Our target is Cx9C motif-containing protein 4, mitochondrial, from leotiomyceta.

Here is its sequence: MGEMEKDLQTDPPCHPRACAIQNCIQRNNYNEEKCRKEVDALYECCNAFYEKQGVNASTVSCPKYSLLKLKMQQRAKGIS

And here is the minibinder we start from: SEEEYESILTEKEIDEFEELALKYAKELDSPEDFDDLFTVAHPLLSNFIAKNPTKEVYKEFEKNAKEQGLSKKEAKARMKMLKKLVKIVKAKQ

This is the structural model for those sequences.
């Protein structure tokens, strides 16, 4: 809603969520397992970005669409 | 962390690296175990690599793989991707 819309309009899009991952990873000695919430939040923003801009768009904050879809499918299976 | 999130990689290099990450993710028996760091944080990781000696980067990641309990296959894939990124980043210095 308001939080997602704000994060889609940063330059680059989704930048605050990428920064949250960086802070979390540095604090945890690059152990990304402890930062899953931050990573999931970025994936949600990136998915919204591609929905709005098309799958051929890009932002440095987000993986390519095909990799994003793979990771989100993997996470949905592991989370459920 | 509070600094500008700026990649030292070109868009072509990022595309190449992400294609490699996709390749390795598809080859794993348990794709959900693949390292999210290489999926979404490679720009941040490249800055870390640029600021640190290569030997210390490898040591930290080998330690983290042990602490996370990665399979031999997963640890090998992570190290291959890390070495590729290190080569790219160090060539720019």
């Amino acid at each position: 809603m308001g939080e997602m819309e704000k994060d889609l309009q940063t330059d680059p899009p989704c930048h605050p969520r990428a920064c949250a991952i960086q802070n979390c990873i540095q604090r945890n000695n690059y152990n990304e397992e402890k930062c899953r919430k931050e990573v999931d939040a970025l994936y949600e923003c990136c998915n919204a970005f591609y929905e709005k801009q098309g799958v051929n768009a890009s932002t440095v904050s987000c993986p390519k669409y095909s990799l994003l879809k793979l990771k989100m499918q993997q996470r949905a299976k592991g989370i459920s | 962390s509070e600094e500008e999130y700026e990649s030292i990689l070109t868009e072509k290099e990022i595309d190449e690296f992400e294609e490699l990450a996709l390749k390795y993710a598809k080859e794993l028996d348990s794709p959900e175990d693949f390292d999210d760091l290489f999926t979404v944080a490679h720009p941040l990781l490249s800055n870390f690599i640029a600021k640190n000696p290569t030997k210390e980067v490898y040591k930290e990641f080998e330690k983290n793989a042990k602490e996370q309990g990665l399979s031999k296959k997963e640890a090998k894939a992570r190290m291959k991707m890390l070495k590729k990124l290190v080569k790219i980043v160090k060539a720019k210095q």

Every structure and every effect I describe is a computed prediction rather than a measurement.

The first trial is P31S/Q68M/R78I. The binder's Pro31 rests against target Gln74, its Gln68 hydrogen-bonds to target Asn31 and Glu32, and its Arg78 forms a salt bridge with that same glutamate. This variant's predicted affinity for the target drops sharply, so we keep the starting design. The variant cannot be placed reliably on the target. Removing two polar partners of target Glu32 may be the trouble, but we can't separate the three swaps.

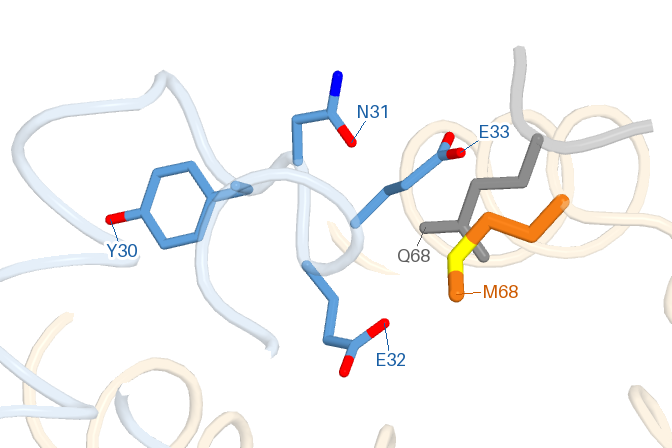
Q68M beside target Tyr30, Asn31, Glu32 and Glu33, with the old side chain gray, the new one orange and the target's residues blue. Throughout, dashed lines are the polar contacts of just the one model drawn; a bond that most other predictions lack is treated as absent in the text.

Next comes E18Q/E32T/D33S. Glu18, in the binder's first helix, lies against target Pro63 and Lys64. In the following loop, binder Glu32 grazes target Gln74, and binder Asp33 has no lasting partner. The sequence containing these swaps is predicted to bind far more tightly, and it becomes the best design so far. Gln18 keeps a hydrogen bond to the backbone of target Lys64 and also reaches Leu67. Thr32 bonds through its backbone to target Lys71, and Ser33 hydrogen-bonds to target Glu33 and Arg75. Shedding negative charge plausibly lets the loop settle beside the target's Glu32 and Glu33, though the credit belongs to the set.

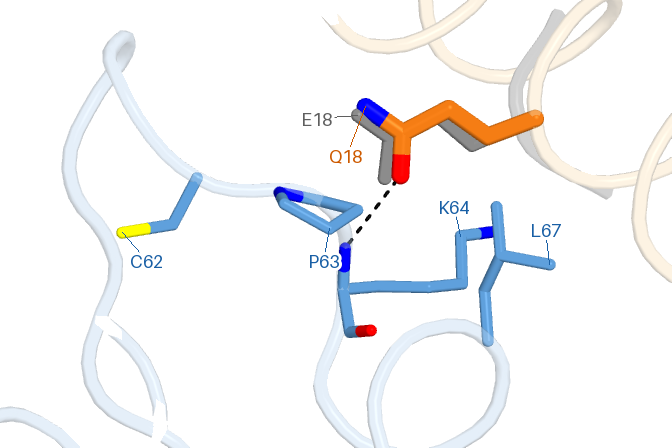
E18Q with target Cys62, Pro63, Lys64 and Leu67.

On that background we try E4H/E19I/L37F. The binder's Glu4, in the opening loop, makes no regular contact, its Glu19 pairs with target Lys64, and its Leu37, in the second helix, sits against target Ile25 and Glu32. If the binder takes on these swaps, its engagement is expected to be severely impaired. There is no dependable structure to inspect, so a lost salt bridge and crowding by the phenyl ring are only guesses.

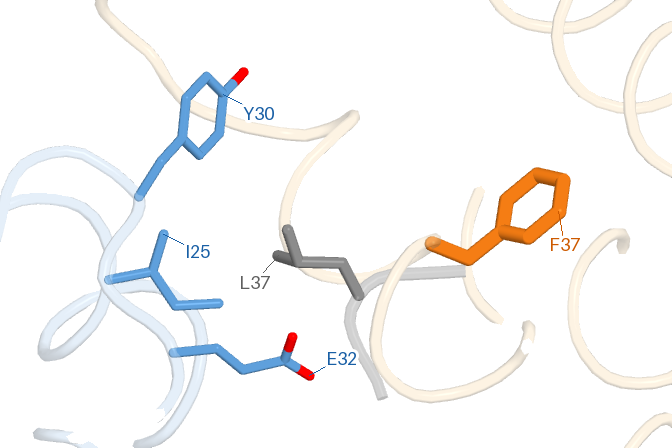
L37F with target Ile25, Tyr30 and Glu32.

The fourth trial, D29G/S33L, returns to the loop after the first helix. Binder Asp29 bonds to target Gln74 and Lys77, and binder Ser33 to target Glu33 and Arg75. The variant's computed affinity decreases. Gly29 has no stable partner, and Leu33 simply leans on target Glu33. Both swaps give up polar bonds, and either could account for the decline.

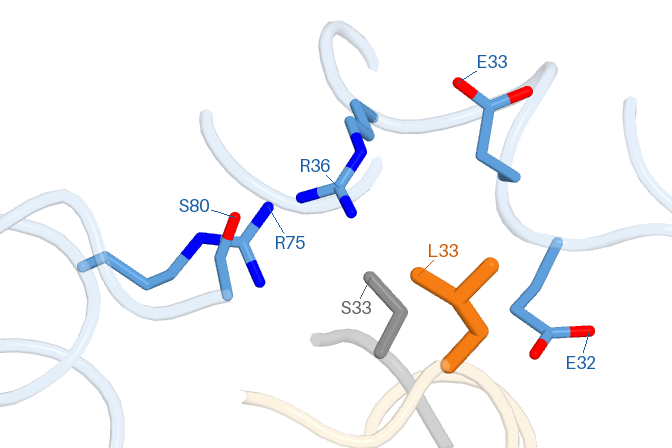
S33L with target Glu32, Glu33, Arg36 and Arg75.

Now take P43Q/Q68H. Pro43, in the binder's second helix, just brushes target Gln22, while Gln68, in its third, hydrogen-bonds to target Asn31 and Glu32. This sequence is modelled as binding more loosely. Gln43 finds nothing to hold, and His68 only skims target Asn31, Glu32 and Glu33. Perhaps the ring cannot reproduce the bonding geometry of the flexible amide, although the proline swap may contribute.

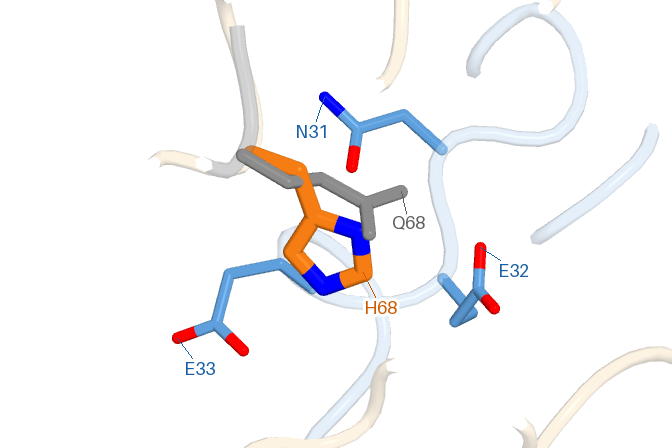
Q68H with target Asn31, Glu32 and Glu33.

The sixth trial is D36R/E67Y. Asp36, in the binder's second helix, touches target Val39, hydrogen-bonds to Tyr43 and pairs with Arg75. Glu67, in its third helix, hydrogen-bonds to target Asn31. With these swaps, we expect engagement to be greatly impaired. Arg36 gains a salt bridge to target Glu32, but it also lands near the target's own Arg36, and Tyr67 hardly reaches target Asn31. Charge repulsion and the missing hydrogen bonds may outweigh the new pairing.

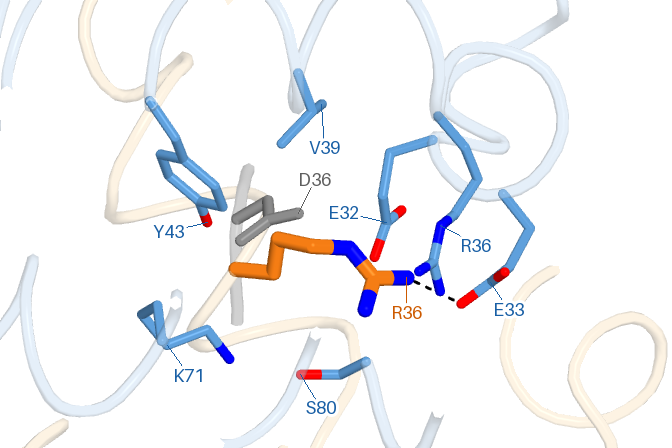
D36R with target Glu32, Arg36, Val39 and Tyr43.

What about Q68P by itself? Again we replace the binder glutamine that bonds to target Asn31 and Glu32. The Q68P variant's predicted affinity falls. Pro68 keeps only a faint contact with target Glu33. This time the position is isolated, which suggests that the amide's hydrogen bonds are useful, though proline can also distort a helix.

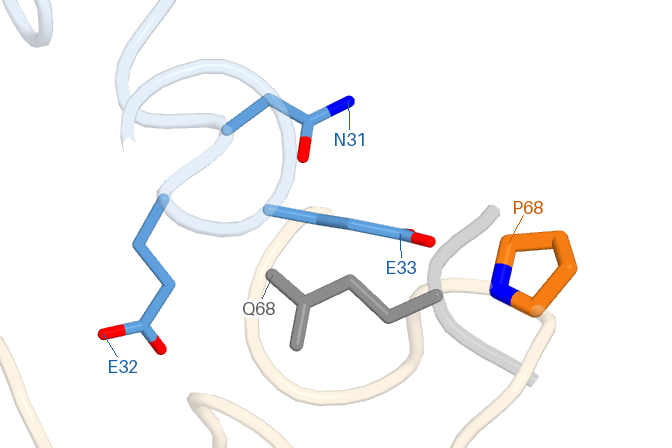
Q68P with target Asn31, Glu32 and Glu33.

One helical turn away, we try N64D. The binder's Asn64 hydrogen-bonds to the backbone of target Asn29 and Tyr30 and rests on Asn31. The sequence containing N64D is predicted to bind less tightly. Asp64 still touches target Asn31, but loses those backbone bonds and sits close to target Glu32. The two side chains are nearly the same size, so the likely cause is chemical: aspartate cannot donate a hydrogen bond, and it brings one negative charge toward another.

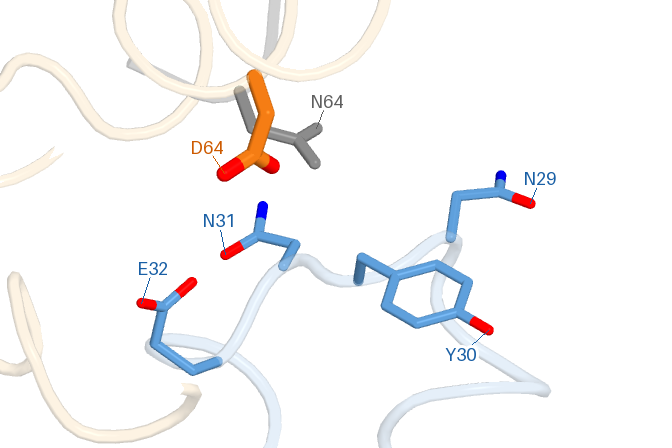
N64D with target Asn29, Tyr30, Asn31 and Glu32.

The ninth trial combines E3D/L37Y/E67Y. Binder Glu3 has no settled contact, binder Leu37 meets target Ile25 and Glu32, and binder Glu67 bonds to target Asn31. If the binder adopts all three, its engagement is expected to weaken. Asp3 stays uninvolved, Tyr37 adds contact with target Tyr30, and Tyr67 loses the hydrogen bond. The extra packing apparently isn't enough, but we can't say which swap is costly.

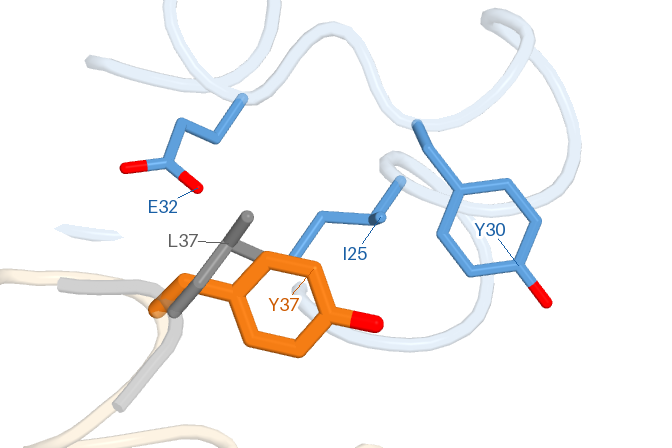
L37Y with target Ile25, Tyr30 and Glu32.

Then we have E19Y/D35Y/Q68K. The binder's Glu19 and Asp35 form salt bridges with target Lys64 and Lys71 respectively, and its Gln68 bonds to target Asn31 and Glu32. The variant's modelled affinity falls steeply, and no trustworthy arrangement of the complex emerges. You might expect a lysine to suit target Glu32, but any benefit could be swamped by losing both salt bridges and the amide.

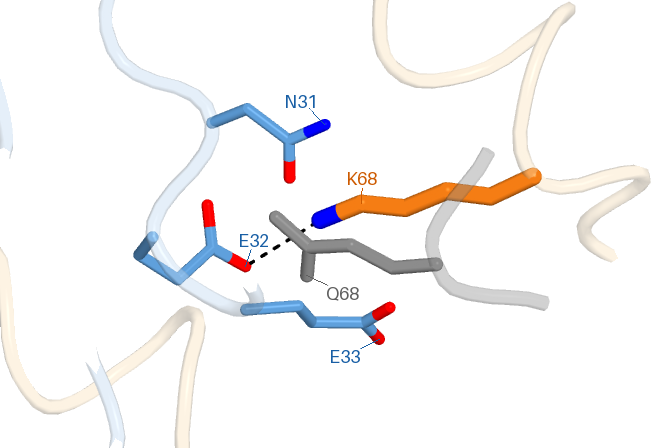
Q68K with target Asn31, Glu32 and Glu33.

The eleventh trial is D36A/P43H, both in the binder's second helix. Asp36 contacts target Val39, Tyr43 and Arg75, and Pro43 grazes target Gln22. The sequence containing this pair is predicted to bind more tightly, so we carry both forward. Ala36 makes a backbone hydrogen bond to target Glu32, and His43 still only grazes target Gln22. Elsewhere, binder Phe61 comes against target Tyr30. The contacts don't readily explain the gain. Possibly, burying a charge beside target Val39 costs more than aspartate's bonds repay.

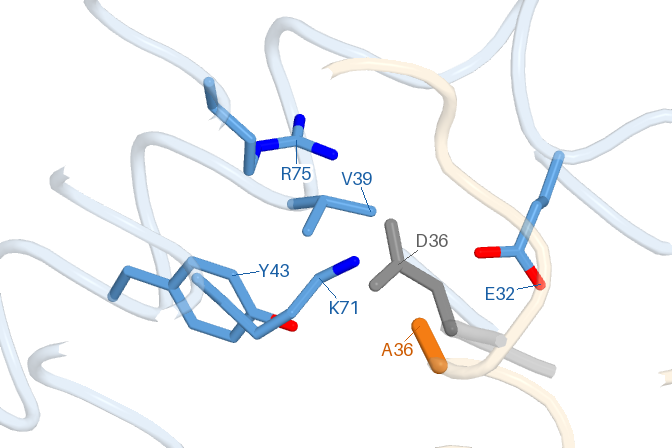
D36A with target Glu32, Val39, Tyr43, Lys71 and Arg75.

From there we try S33R/L44P/Q68E. Binder Ser33 hydrogen-bonds to target Glu32, Glu33 and Arg75. Leu44, in the binder's second helix, lies across target Gln22, Ile25, Gln26 and Tyr30, and binder Gln68 now rests on target Asn31 and Glu33. With these swaps, engagement is predicted to be roughly preserved, and the best design so far stands. On the target, Arg33 touches only Glu33, Pro44 keeps Gln22 and Gln26, and Glu68 keeps Asn31. These thinner contacts leave the even result unexplained.

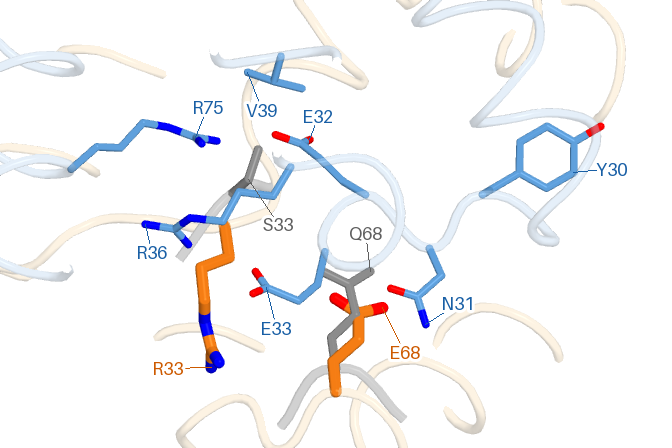
S33R/Q68E with target Asn31, Glu32, Glu33, Arg36 and Arg75.

Next is a single swap, A36V. The binder's Ala36 offers just its backbone hydrogen bond to target Glu32. The A36V variant's computed affinity increases, making it the best design so far. Val36 nestles against target Val39 and Tyr43, and binder Glu67 and Gln68 regain hydrogen bonds to target Asn31. I infer that this spot prefers a modest hydrophobic group: valine fills space that alanine leaves open, without the charge of aspartate or arginine.

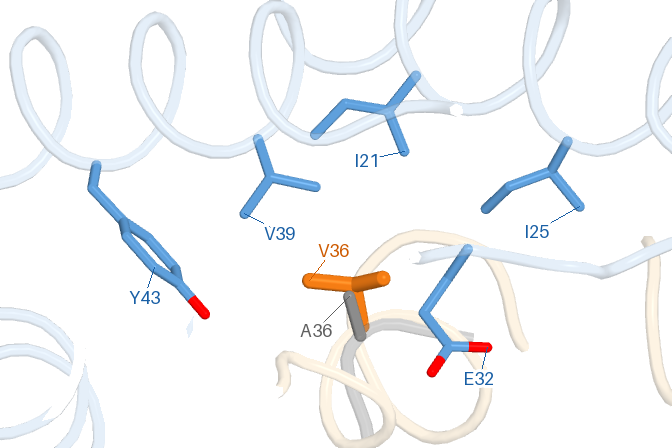
A36V with target Ile21, Ile25, Glu32, Val39 and Tyr43.

The fourteenth trial is S1L/Q18Y. Ser1, at the binder's tip, brushes target Cys19 and Gln22, and binder Gln18 lies against target Lys64 and bonds to its backbone. This sequence is expected to bind more loosely. Leu1 settles on target Gln22, while Tyr18 covers target Pro63, Lys64 and Leu67 and moves its hydrogen bond to the backbone of target Cys62. That shift may be unfavorable, but the contacts offer no clear cause.

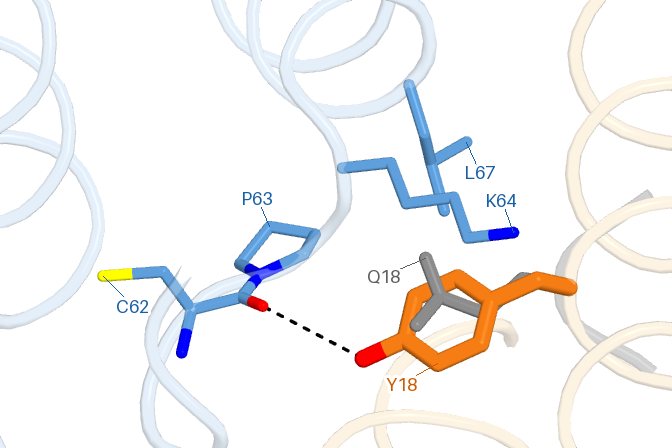
Q18Y with target Cys62, Pro63, Lys64 and Leu67.

Now consider D35A/L44F. Binder Asp35 hydrogen-bonds to target Tyr43 and touches Lys71, and binder Leu44 meets target Gln22, Gln26 and Tyr30. If the binder takes on this pair, its predicted engagement is badly impaired. The variant's placement is too uncertain to read contacts from. Alanine cannot make aspartate's hydrogen bond, and phenylalanine may be too bulky, but neither is tested alone.

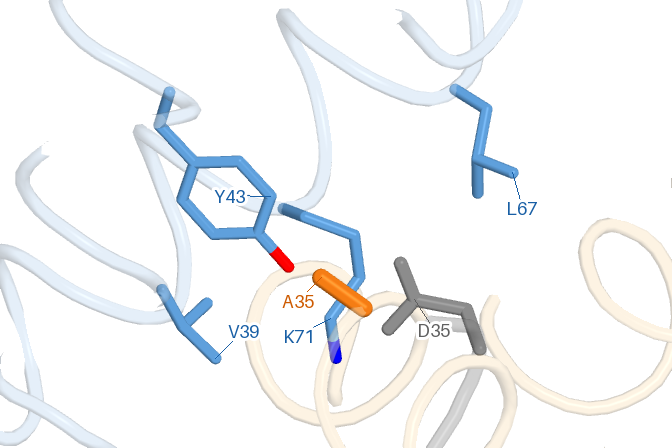
D35A, with the variant laid onto the earlier design's pose, near target Val39, Tyr43, Leu67 and Lys71.

The sixteenth trial is E19D, in the binder's first helix, where Glu19 by now scarcely reaches target Lys64. The E19D variant's predicted affinity rises, and we keep the swap. Asp19 forms a salt bridge with that lysine, and neighboring Gln18 regains contact with target Pro63. Since the charge is unchanged, the shorter side chain probably holds it in a better place.

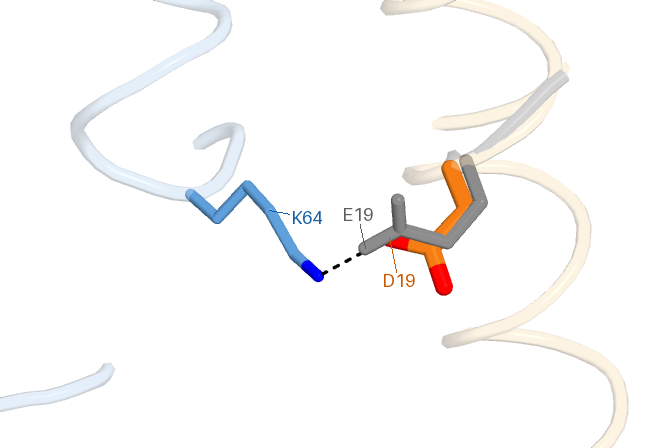
E19D with target Lys64.

That gives us the best design overall, which carries E18Q/E19D/E32T/D33S/D36V/P43H and is predicted to bind far more tightly than the start.

Here is its sequence: SEEEYESILTEKEIDEFQDLALKYAKELDSPTSFDVLFTVAHHLLSNFIAKNPTKEVYKEFEKNAKEQGLSKKEAKARMKMLKKLVKIVKAKQ

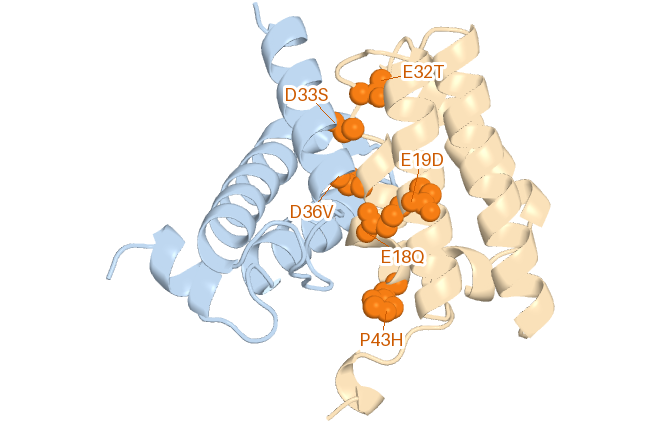
The whole final complex, with the target pale blue, the binder pale orange and the side chains that differ from the start as orange spheres.

So what does this target want from a binder? The predictions favor a hydrophobic face on the binder's second helix, with Val36 against target Val39 and Tyr43, Val40 against target Ala18 and Leu42, and Leu37 and Leu44 against target Ile25. The binder's Leu44, Leu45, Phe48 and Phe61 gather around target Tyr30. Of these, only Val36 is supported by a single swap.

Around that face, they favor well-placed polar groups. Binder Asp15 and Asp19 pair with target Lys64, Asp29 with target Lys77, and Asp35 with target Tyr43. The binder's amides at 64 and 68 suit the target stretch from Asn29 to Glu32, supported by binder Arg78. Neutral Gln18, Thr32 and Ser33 on the binder are favored as a group.

The predictions argue against aspartate at binder position 64 and proline at 68. More tentatively, because those swaps come in combinations, they argue against a charge at 36, aromatic rings at 18, 37, 44 or 67, and stripping the acids from 19, 29 or 35.